The binder covers a patch of bacterial pyridoxamine 5'-phosphate oxidase where helices, strands and loops meet, presenting tryptophan and leucine side chains among charged groups and exposed backbone. The starting design is a 64-residue minibinder that reaches this surface with two helices and the loop between them.

Target sequence: MGEPRITSGPWDSEAIMDFLESTHIPMRLASNGASGPLVQSLWFLVEGGNLWCATQETSLLAQRITRDARVGFEIAGDHPPYRGVRGTGIATILPEDARRVLPTLIERYQGAERTHLSEWLLSRLEREVAIRIAPSTFTSWDYSGRMRS

Starting binder sequence: MKESKRDKKIKRYNILAYIESQIGDDGAIDKEDIEELFKYAEESDDPEYRAQLESMLEAALDDQ

Folding the sequences together gives this model.
């Protein structure tokens, strides 16, 4: 598997990965099911060139990915500055990686403070699975310069 | 580290988006989870955020 193909937009691979590593906008992940594609918002992190998220092992998302690993994704806010990344990839369900991924996601999105929410999320860990998304293609857009001028 | 009001609102928005997606995915959230999320909502000091959470959770509970 080679590096992801950049299909359009102003950002090269380094800029795309910098954006993905710095943003806290949740990923909109598209997965395939019998009724057609479904899009869900998920916390994500970047590691080893892959996007990682987590879900409950019993979720329909996990079932859809197991049946069809092809996914689409978008990370973009709905407020200025308008910029973002979208792409396609191959998703893999990795149960053992949840012990690493879920706590990292909680810290990334909530910070290191122990809260009722973080404790509740961690109480679900034994039923959590990690999702590793290996990107195939990227598109970016960045209108922040035009909005400032 | 000091958390600003803006940082709290962004964090809450991101949490809300996550919870919304879980409620809509059968098998991701059960009735006991919804009850725990009501407790989380009761702890919030942001009335608008609490109202948004409670509205989603009430709808999800009615579907159970």
């Amino acid at each position: 598997m080679g590096e992801p193909r950049i299909t359009s937009g102003p950002w090269d691979s380094e800029a795309i990965m910098d954006f993905l590593e710095s943003t806290h906008i949740p990923m909109r992940l598209a997965s395939n099911g019998a009724s057609g594609p479904l899009v869900q918002s998920l916390w994500f992190l970047v590691e080893g060139g892959n996007l990682w998220c987590a879900t409950q092992e019993t979720s329909l998302l996990a079932q859809r990915i197991t049946r069809d690993a092809r996914v689409g994704f978008e990370i973009a806010g709905d407020h200025p500055p308008y910029r973002g990344v979208r792409g396609t990839g191959i998703a893999t369900i990795l149960p053992e990686d949840a012990r690493r991924v879920l706590p990292t996601l909680i810290e990334r999105y909530q910070g290191a403070e122990r809260t009722h929410l973080s404790e509740w999320l961690l109480s679900r860990l034994e039923r959590e699975v990690a999702i590793r998304i290996a990107p195939s293609t990227f598109t970016s857009w960045d209108y922040s310069g035009r909005m400032r001028s | 580290m000091k958390e600003s009001k803006r940082d709290k609102k962004i964090k809450r928005y991101n949490i809300l988006a996550y919870i919304e997606s879980q409620i809509g995915d059968d098998g991701a959230i059960d009735k006991e989870d919804i009850e725990e999320l009501f407790k989380y909502a009761e702890e919030s000091d942001d009335p608008e955020y609490r109202a948004q959470l409670e509205s989603m959770l009430e709808a999800a509970l009615d579907d159970q």

All structures and effects on binding described here are computed from models of the interface, and none is measured. Each step makes one or more swaps in the current lead, the best binder up to that point.

Step 1 makes Y40L in the binder's second helix, where Tyr40 rests against target Leu117. In terms of binding, the variant is predicted to be impaired. It has no reliable placement on the target, so its contacts cannot be read, but leucine may be a poor substitute for the broad aromatic ring.

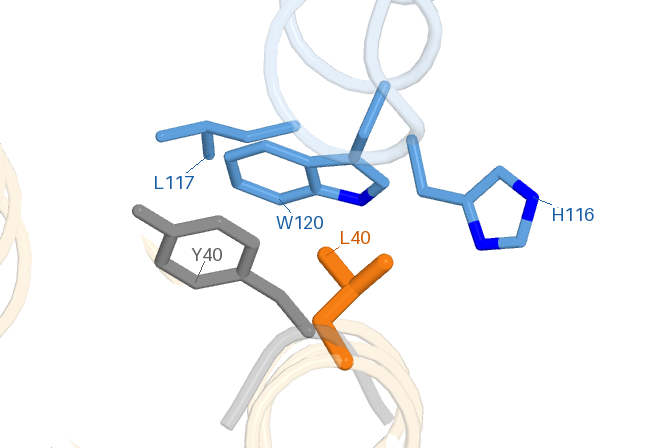
Y40L beside target His116, Leu117 and Trp120, with the old side chain in gray, the new one in orange and target residues in blue. Here and below, any dashes link polar atoms that lie close in one sampled model; some don't hold up in repeat predictions, and the text doesn't count them.

Step 2 makes A28T+D33M. The backbone of loop residue Ala28 hydrogen-bonds to target Arg124, while Asp33, in the second helix, forms a salt bridge with that arginine and both touches and hydrogen-bonds to target Trp120. Set against the current lead, the variant has inferior predicted binding. Its position is uncertain. Methionine cannot keep the salt bridge, a plausible cost, although either swap could be responsible.

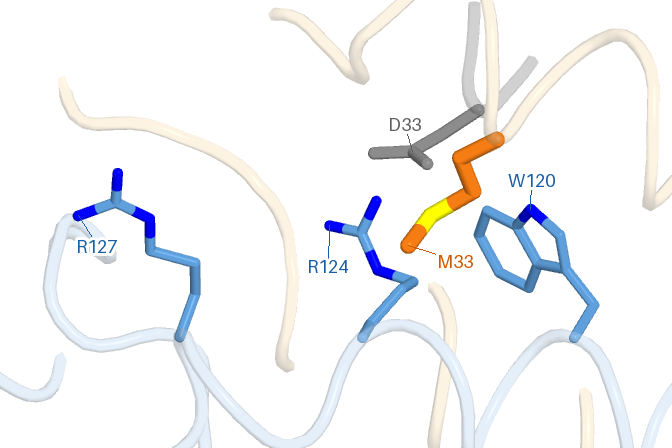
D33M with target Trp120, Arg124 and Arg127.

Step 3 makes E36Q at a second-helix position that lies against target Trp120. The swap seems to leave computed affinity about intact, and it is not kept. Glutamine touches the same ring, suggesting that this contact does not need a negative charge.

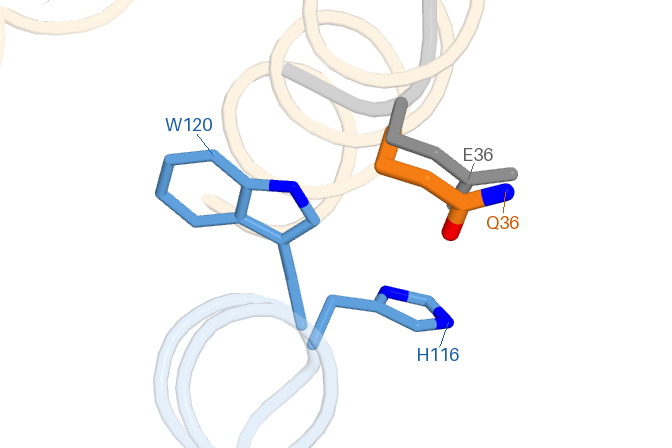
E36Q with target His116 and Trp120.

Step 4 makes A28T+L37M, changing the loop alanine whose backbone bonds to target Arg124 and a second-helix leucine that touches target Trp120. The pair is expected to make the binder less potent at binding than the current lead. No dependable bound arrangement emerges. A28T is shared with step 2, but without a test of it alone, it cannot be assigned the loss.

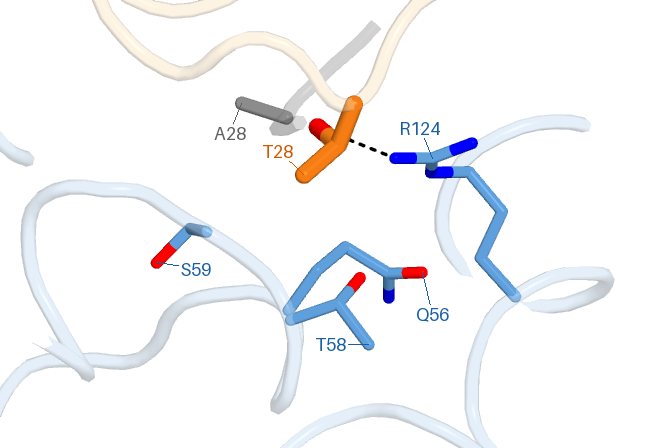
A28T with target Gln56, Thr58, Ser59 and Arg124.

Step 5 makes Y13H+E36L. Tyr13, in the binder's first helix, only grazes target Arg28 and Asp78, and Glu36 leans on target Trp120. The combination seems to hurt modelled binding. The complex is too uncertain to show whether the smaller ring or the added hydrophobic side chain is at fault.

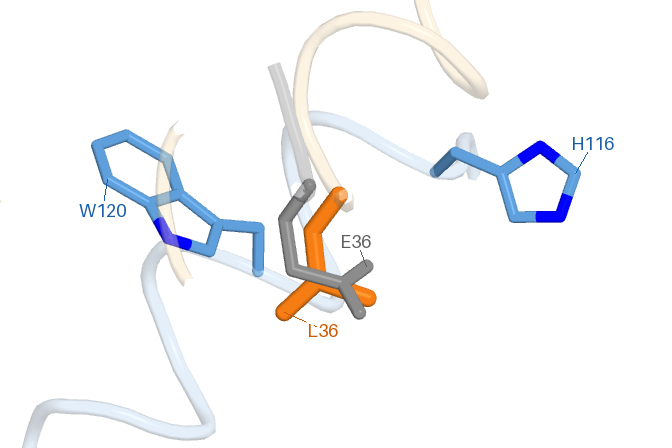
E36L with target His116 and Trp120.

Step 6 makes S21N in the first helix, where Ser21 touches target Ser41 and hydrogen-bonds to its backbone. For this binder, predicted association is about on par with the current lead, which remains the starting design. Asn21 bonds to target Gln40 instead, while binder Asp25 loses its hydrogen bonds to Gln40 and to the backbone of target Leu60 and Leu61. The gain and the losses may roughly cancel.

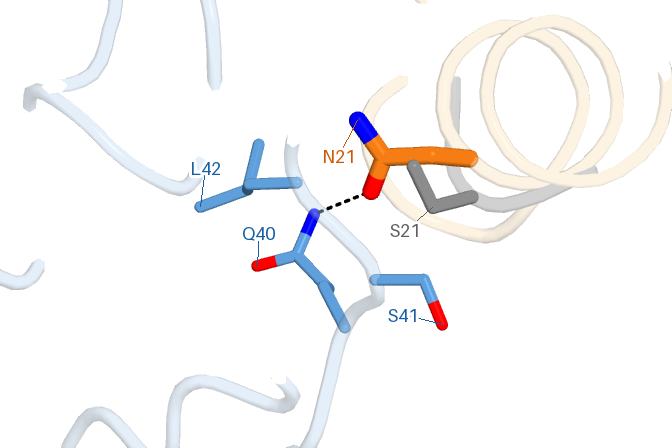
S21N with target Gln40, Ser41 and Leu42.

Step 7 makes N14W in the first helix. Asn14 hydrogen-bonds to the backbone of target His24, sits against target Pro26 and Tyr109, and bonds through its own backbone to target Trp43. Predicted binding is essentially unchanged, and the swap is set aside. Trp14 lies across target His24, Ile25 and Pro26, where its large nonpolar surface may make up for the lost hydrogen bonds.

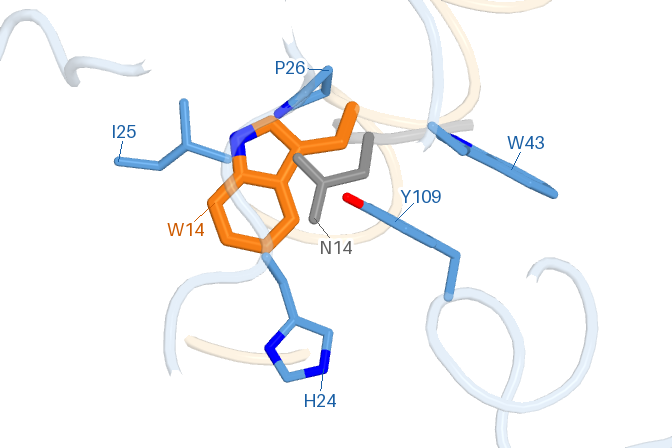
N14W with target His24, Ile25, Pro26, Trp43 and Tyr109.

Step 8 makes N14A, replacing the same asparagine among target His24, Pro26, Trp43 and Tyr109. Compared with the current lead, the variant shows superior computed binding and takes its place. Ala14 gives up the bond to His24 but keeps the other contacts. Binder Ile10 now reaches target His24 and Ile25, and binder Lys11 shifts its packing from target Gln110 to His24, although binder Asp25 loses its bond to target Gln40. The small, helix-favoring alanine probably lets this stretch of helix settle against the target loop.

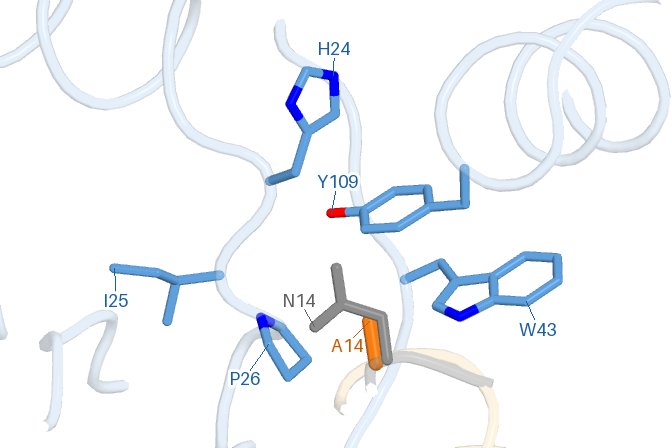
N14A with target His24, Ile25, Pro26, Trp43 and Tyr109.

Step 9 adds I29V+L37N to the Ala14 design. Ile29 in the loop and Leu37 in the second helix both press on target Trp120. The pair appears to diminish predicted affinity sharply, and the binder can no longer be placed with confidence. Shortening one side chain and making the other polar may undo the hydrophobic cover of the tryptophan, though their separate effects are unknown.

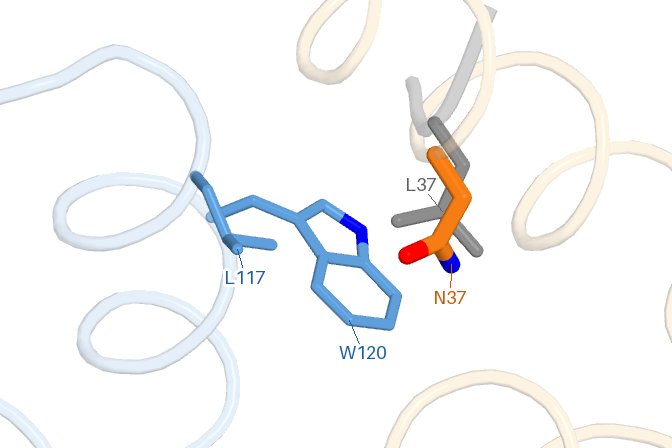
L37N with target Leu117 and Trp120.

Step 10 makes Y40L in the current lead, where Tyr40 touches target Thr115 and Leu117. The swap is predicted to render the binder far less potent at binding. Leu40 meets target His116 and Leu117, but neither it nor binder Glu43 retains packing against Thr115, and binder Lys39 and Ile15 part from target His116 and Trp43, respectively. Gains elsewhere, including a salt bridge from binder Asp26 to target Arg64, apparently do not compensate. The tyrosine may help seat the second helix.

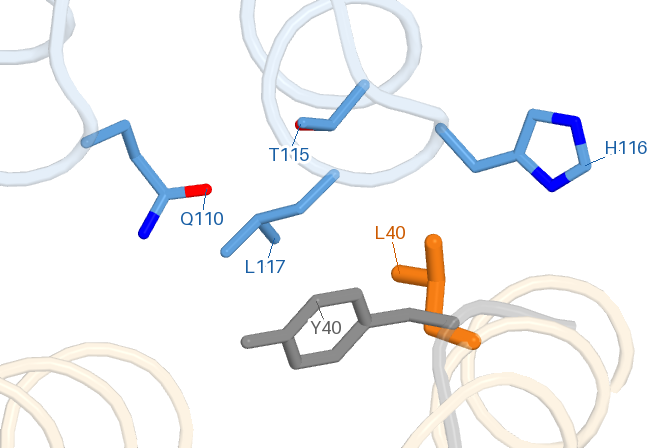
Y40L with target Gln110, Thr115, His116 and Leu117.

Step 11 makes K11Q+Y40L, changing the first-helix lysine beside target His24 and the tyrosine on target Thr115 and Leu117. In the models, this pair seems to hurt binding badly. Gln11 bonds to the backbone of target Tyr109, Leu40 keeps only Leu117, and binder Glu43 again leaves Thr115. Y40L alone carries a large penalty in this lead, so it could account for the result without any harm from K11Q.

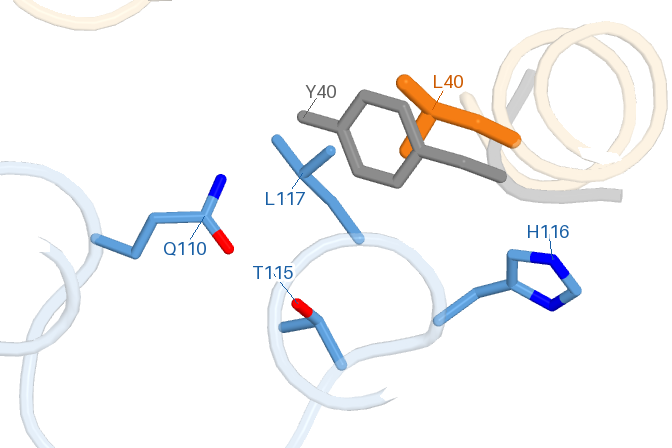
Y40L, from K11Q+Y40L, with target Gln110, Thr115, His116 and Leu117.

Step 12 makes Y40N, putting a small polar amide where the ring spans target Thr115 and Leu117. Modelled association is strongly disfavored relative to the current lead. Asn40 touches only Leu117. Since both a nonpolar and a polar replacement fall short, the size and reach of tyrosine are probably what matter.

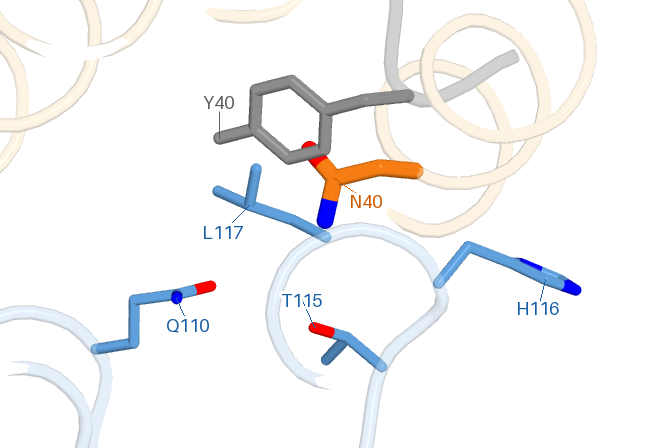
Y40N with target Gln110, Thr115, His116 and Leu117.

Step 13 makes A14N+I29L. Ala14 contacts target Pro26, Trp43 and Tyr109, and Ile29 lies on target Trp120. Binding is computed to be impaired. Asn14 recovers its bond to the backbone of target His24 and Leu29 still touches Trp120, but binder Ile10 and Lys11 lose their packing on the His24 loop. This reverses a change seen in step 8 and may explain part of the decline, though the leucine could also contribute.

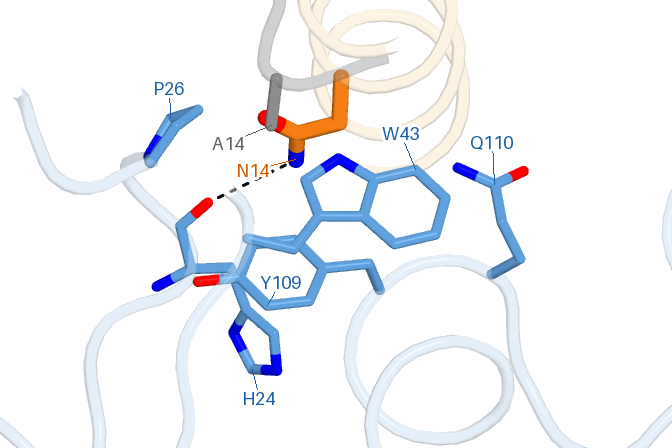
A14N with target His24, Pro26, Trp43, Tyr109 and Gln110.

Step 14 makes Y18R+G27I. Tyr18, in the first helix, rests on target Trp43 and Leu121, and loop residue Gly27 bonds through its backbone to target Thr58. Against the current lead, predicted binding is superior, and both swaps are carried forward. Arg18 stays on Trp43 while forming a salt bridge with target Glu128 and a hydrogen bond to the backbone of target Ala54. Ile27 bonds backbone to backbone with Thr58 and packs against it and target Leu60.

Elsewhere, binder Ile19 and Gln22 gain contact with target Leu117 and Trp120, respectively, and binder Ser21 loses its bond to target Ser41. Both the charge pairing and the added loop packing are plausible benefits, and this step cannot separate them.

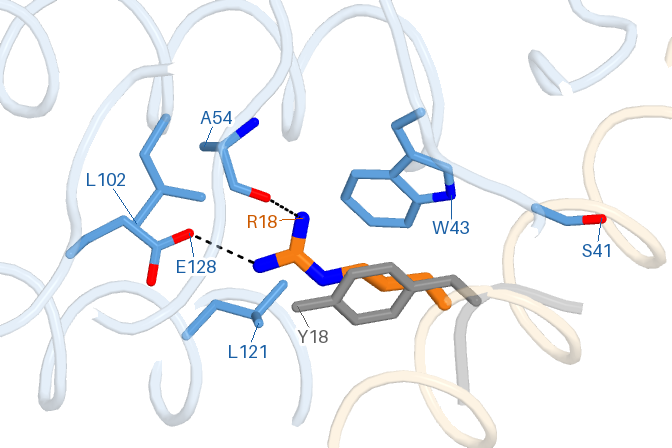
Y18R with target Ser41, Trp43, Ala54, Leu102, Leu121 and Glu128.

Step 15 makes S21N in the new lead, where Ser21 hydrogen-bonds to target Gln40. The swap seems to enhance predicted affinity and is kept. Asn21 preserves that bond and also packs against Gln40, although binder Arg18 loses its bond to target Ala54. Unlike in step 6, there is no bond to target Ser41 left to forfeit, and binder Asp25 keeps its hydrogen bonds, which may be why the same swap now helps.

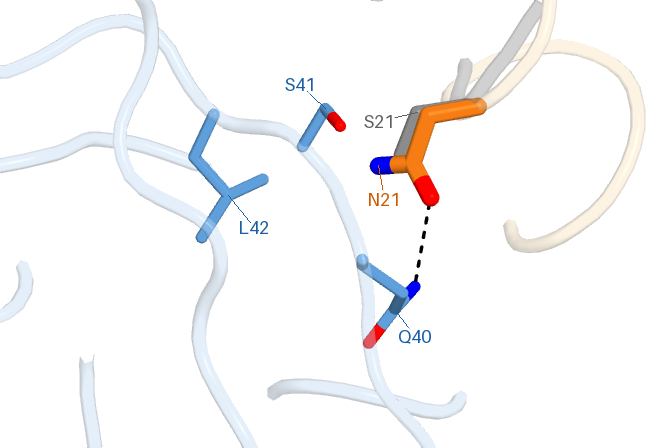
S21N with target Gln40, Ser41 and Leu42.

Step 16 makes I29Y at the loop position resting on target Trp120. It is expected to leave the binder much less potent at binding than the current lead. Tyr29 finds no lasting contact with the target, and the neighboring loop contacts shift, with binder Asp26 trading target Gln56 and Thr58 for Leu60. The ring is probably a poor fit for the space that isoleucine fills.

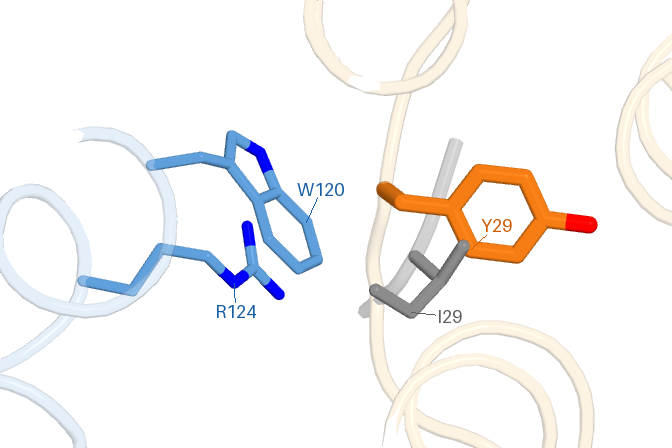
I29Y with target Trp120 and Arg124.

Step 17 makes D25N at the end of the first helix. Asp25 hydrogen-bonds to target Gln40 and the backbone of target Leu60 and Leu61, packs against Leu60, and forms a salt bridge with target Arg64. This swap seems to hurt computed binding severely. Asn25 keeps the Gln40 bond and touches target Ser59, but the other interactions disappear, as do distant bonds from binder Asp7 and Tyr13 to target His24 and Arg28. The two side chains are similar in size, so the site likely depends on a carboxylate to accept backbone hydrogen bonds and pair with arginine.

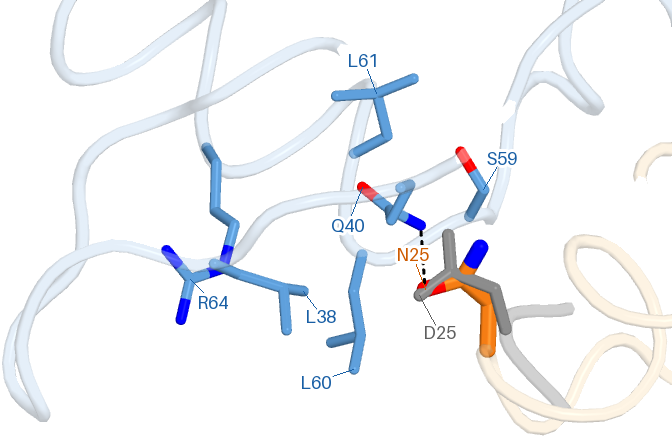
D25N with target Leu38, Gln40, Ser59, Leu60, Leu61 and Arg64.

Step 18 makes I29L alone, exchanging the isoleucine on target Trp120 for its isomer. For this binder, predicted association is disfavored relative to the current lead. Leu29 still touches Trp120, so the contacts do not explain the difference. Together with the valine and tyrosine variants, the result suggests a preference for the particular shape of isoleucine.

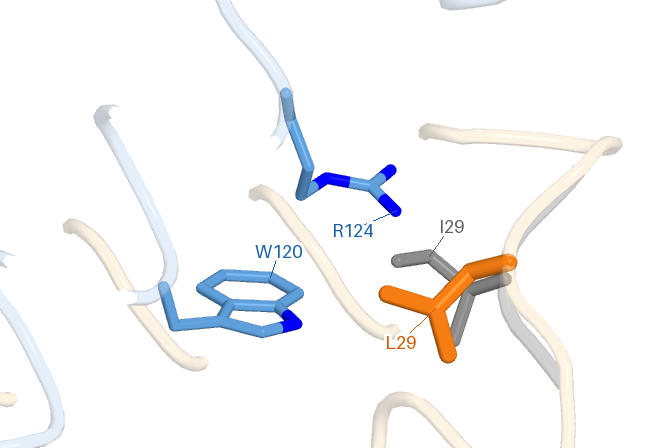
I29L with target Trp120 and Arg124.

The best design overall comes from step 15 and carries N14A+Y18R+S21N+G27I. Its predicted binding is far better than that of the starting design, and its interface is modelled with confidence.

Final binder sequence: MKESKRDKKIKRYAILARIENQIGDDIAIDKEDIEELFKYAEESDDPEYRAQLESMLEAALDDQ

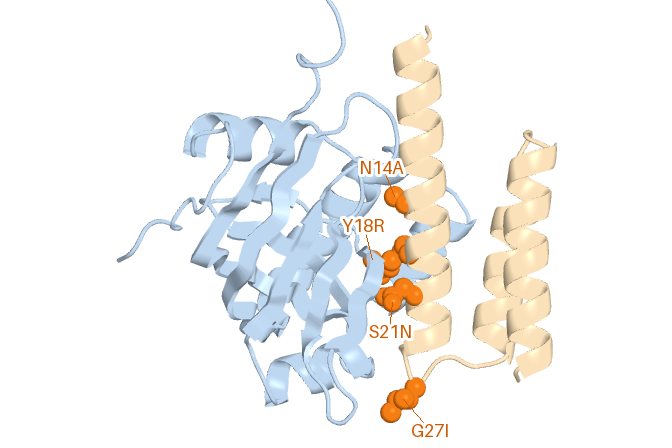
The whole final complex, with the target in pale blue, the binder in pale orange and side chains that differ from the start as orange spheres.

Along the binder's first helix, the predictions favor a small alanine at position 14 against target Pro26 and Tyr109; tryptophan there offers no gain over asparagine. They strongly favor aspartate over its neutral amide at 25, facing target Arg64 and the backbone of Leu60 and Leu61. Arginine at 18, reaching past target Trp43 to Glu128, is favored jointly with isoleucine at loop position 27 on target Thr58. Asparagine at 21, against target Gln40, helps in the design that already carries the swaps at 14, 18 and 27, but is neutral in the starting one.

In the rest of the loop and the second helix, the predictions favor keeping binder Ile29, Asp33 and Leu37 around target Trp120, with Asp33 also paired to target Arg124, although the evidence for positions 33 and 37 comes only from combined swaps. Binder position 36 accepts glutamate or glutamine, while position 40 does best with the large ring of tyrosine across target Thr115 to Leu117. The changes they most clearly discourage are removing the charge at 25, replacing isoleucine at 29 with tyrosine or even leucine, and shrinking the side chain at 40.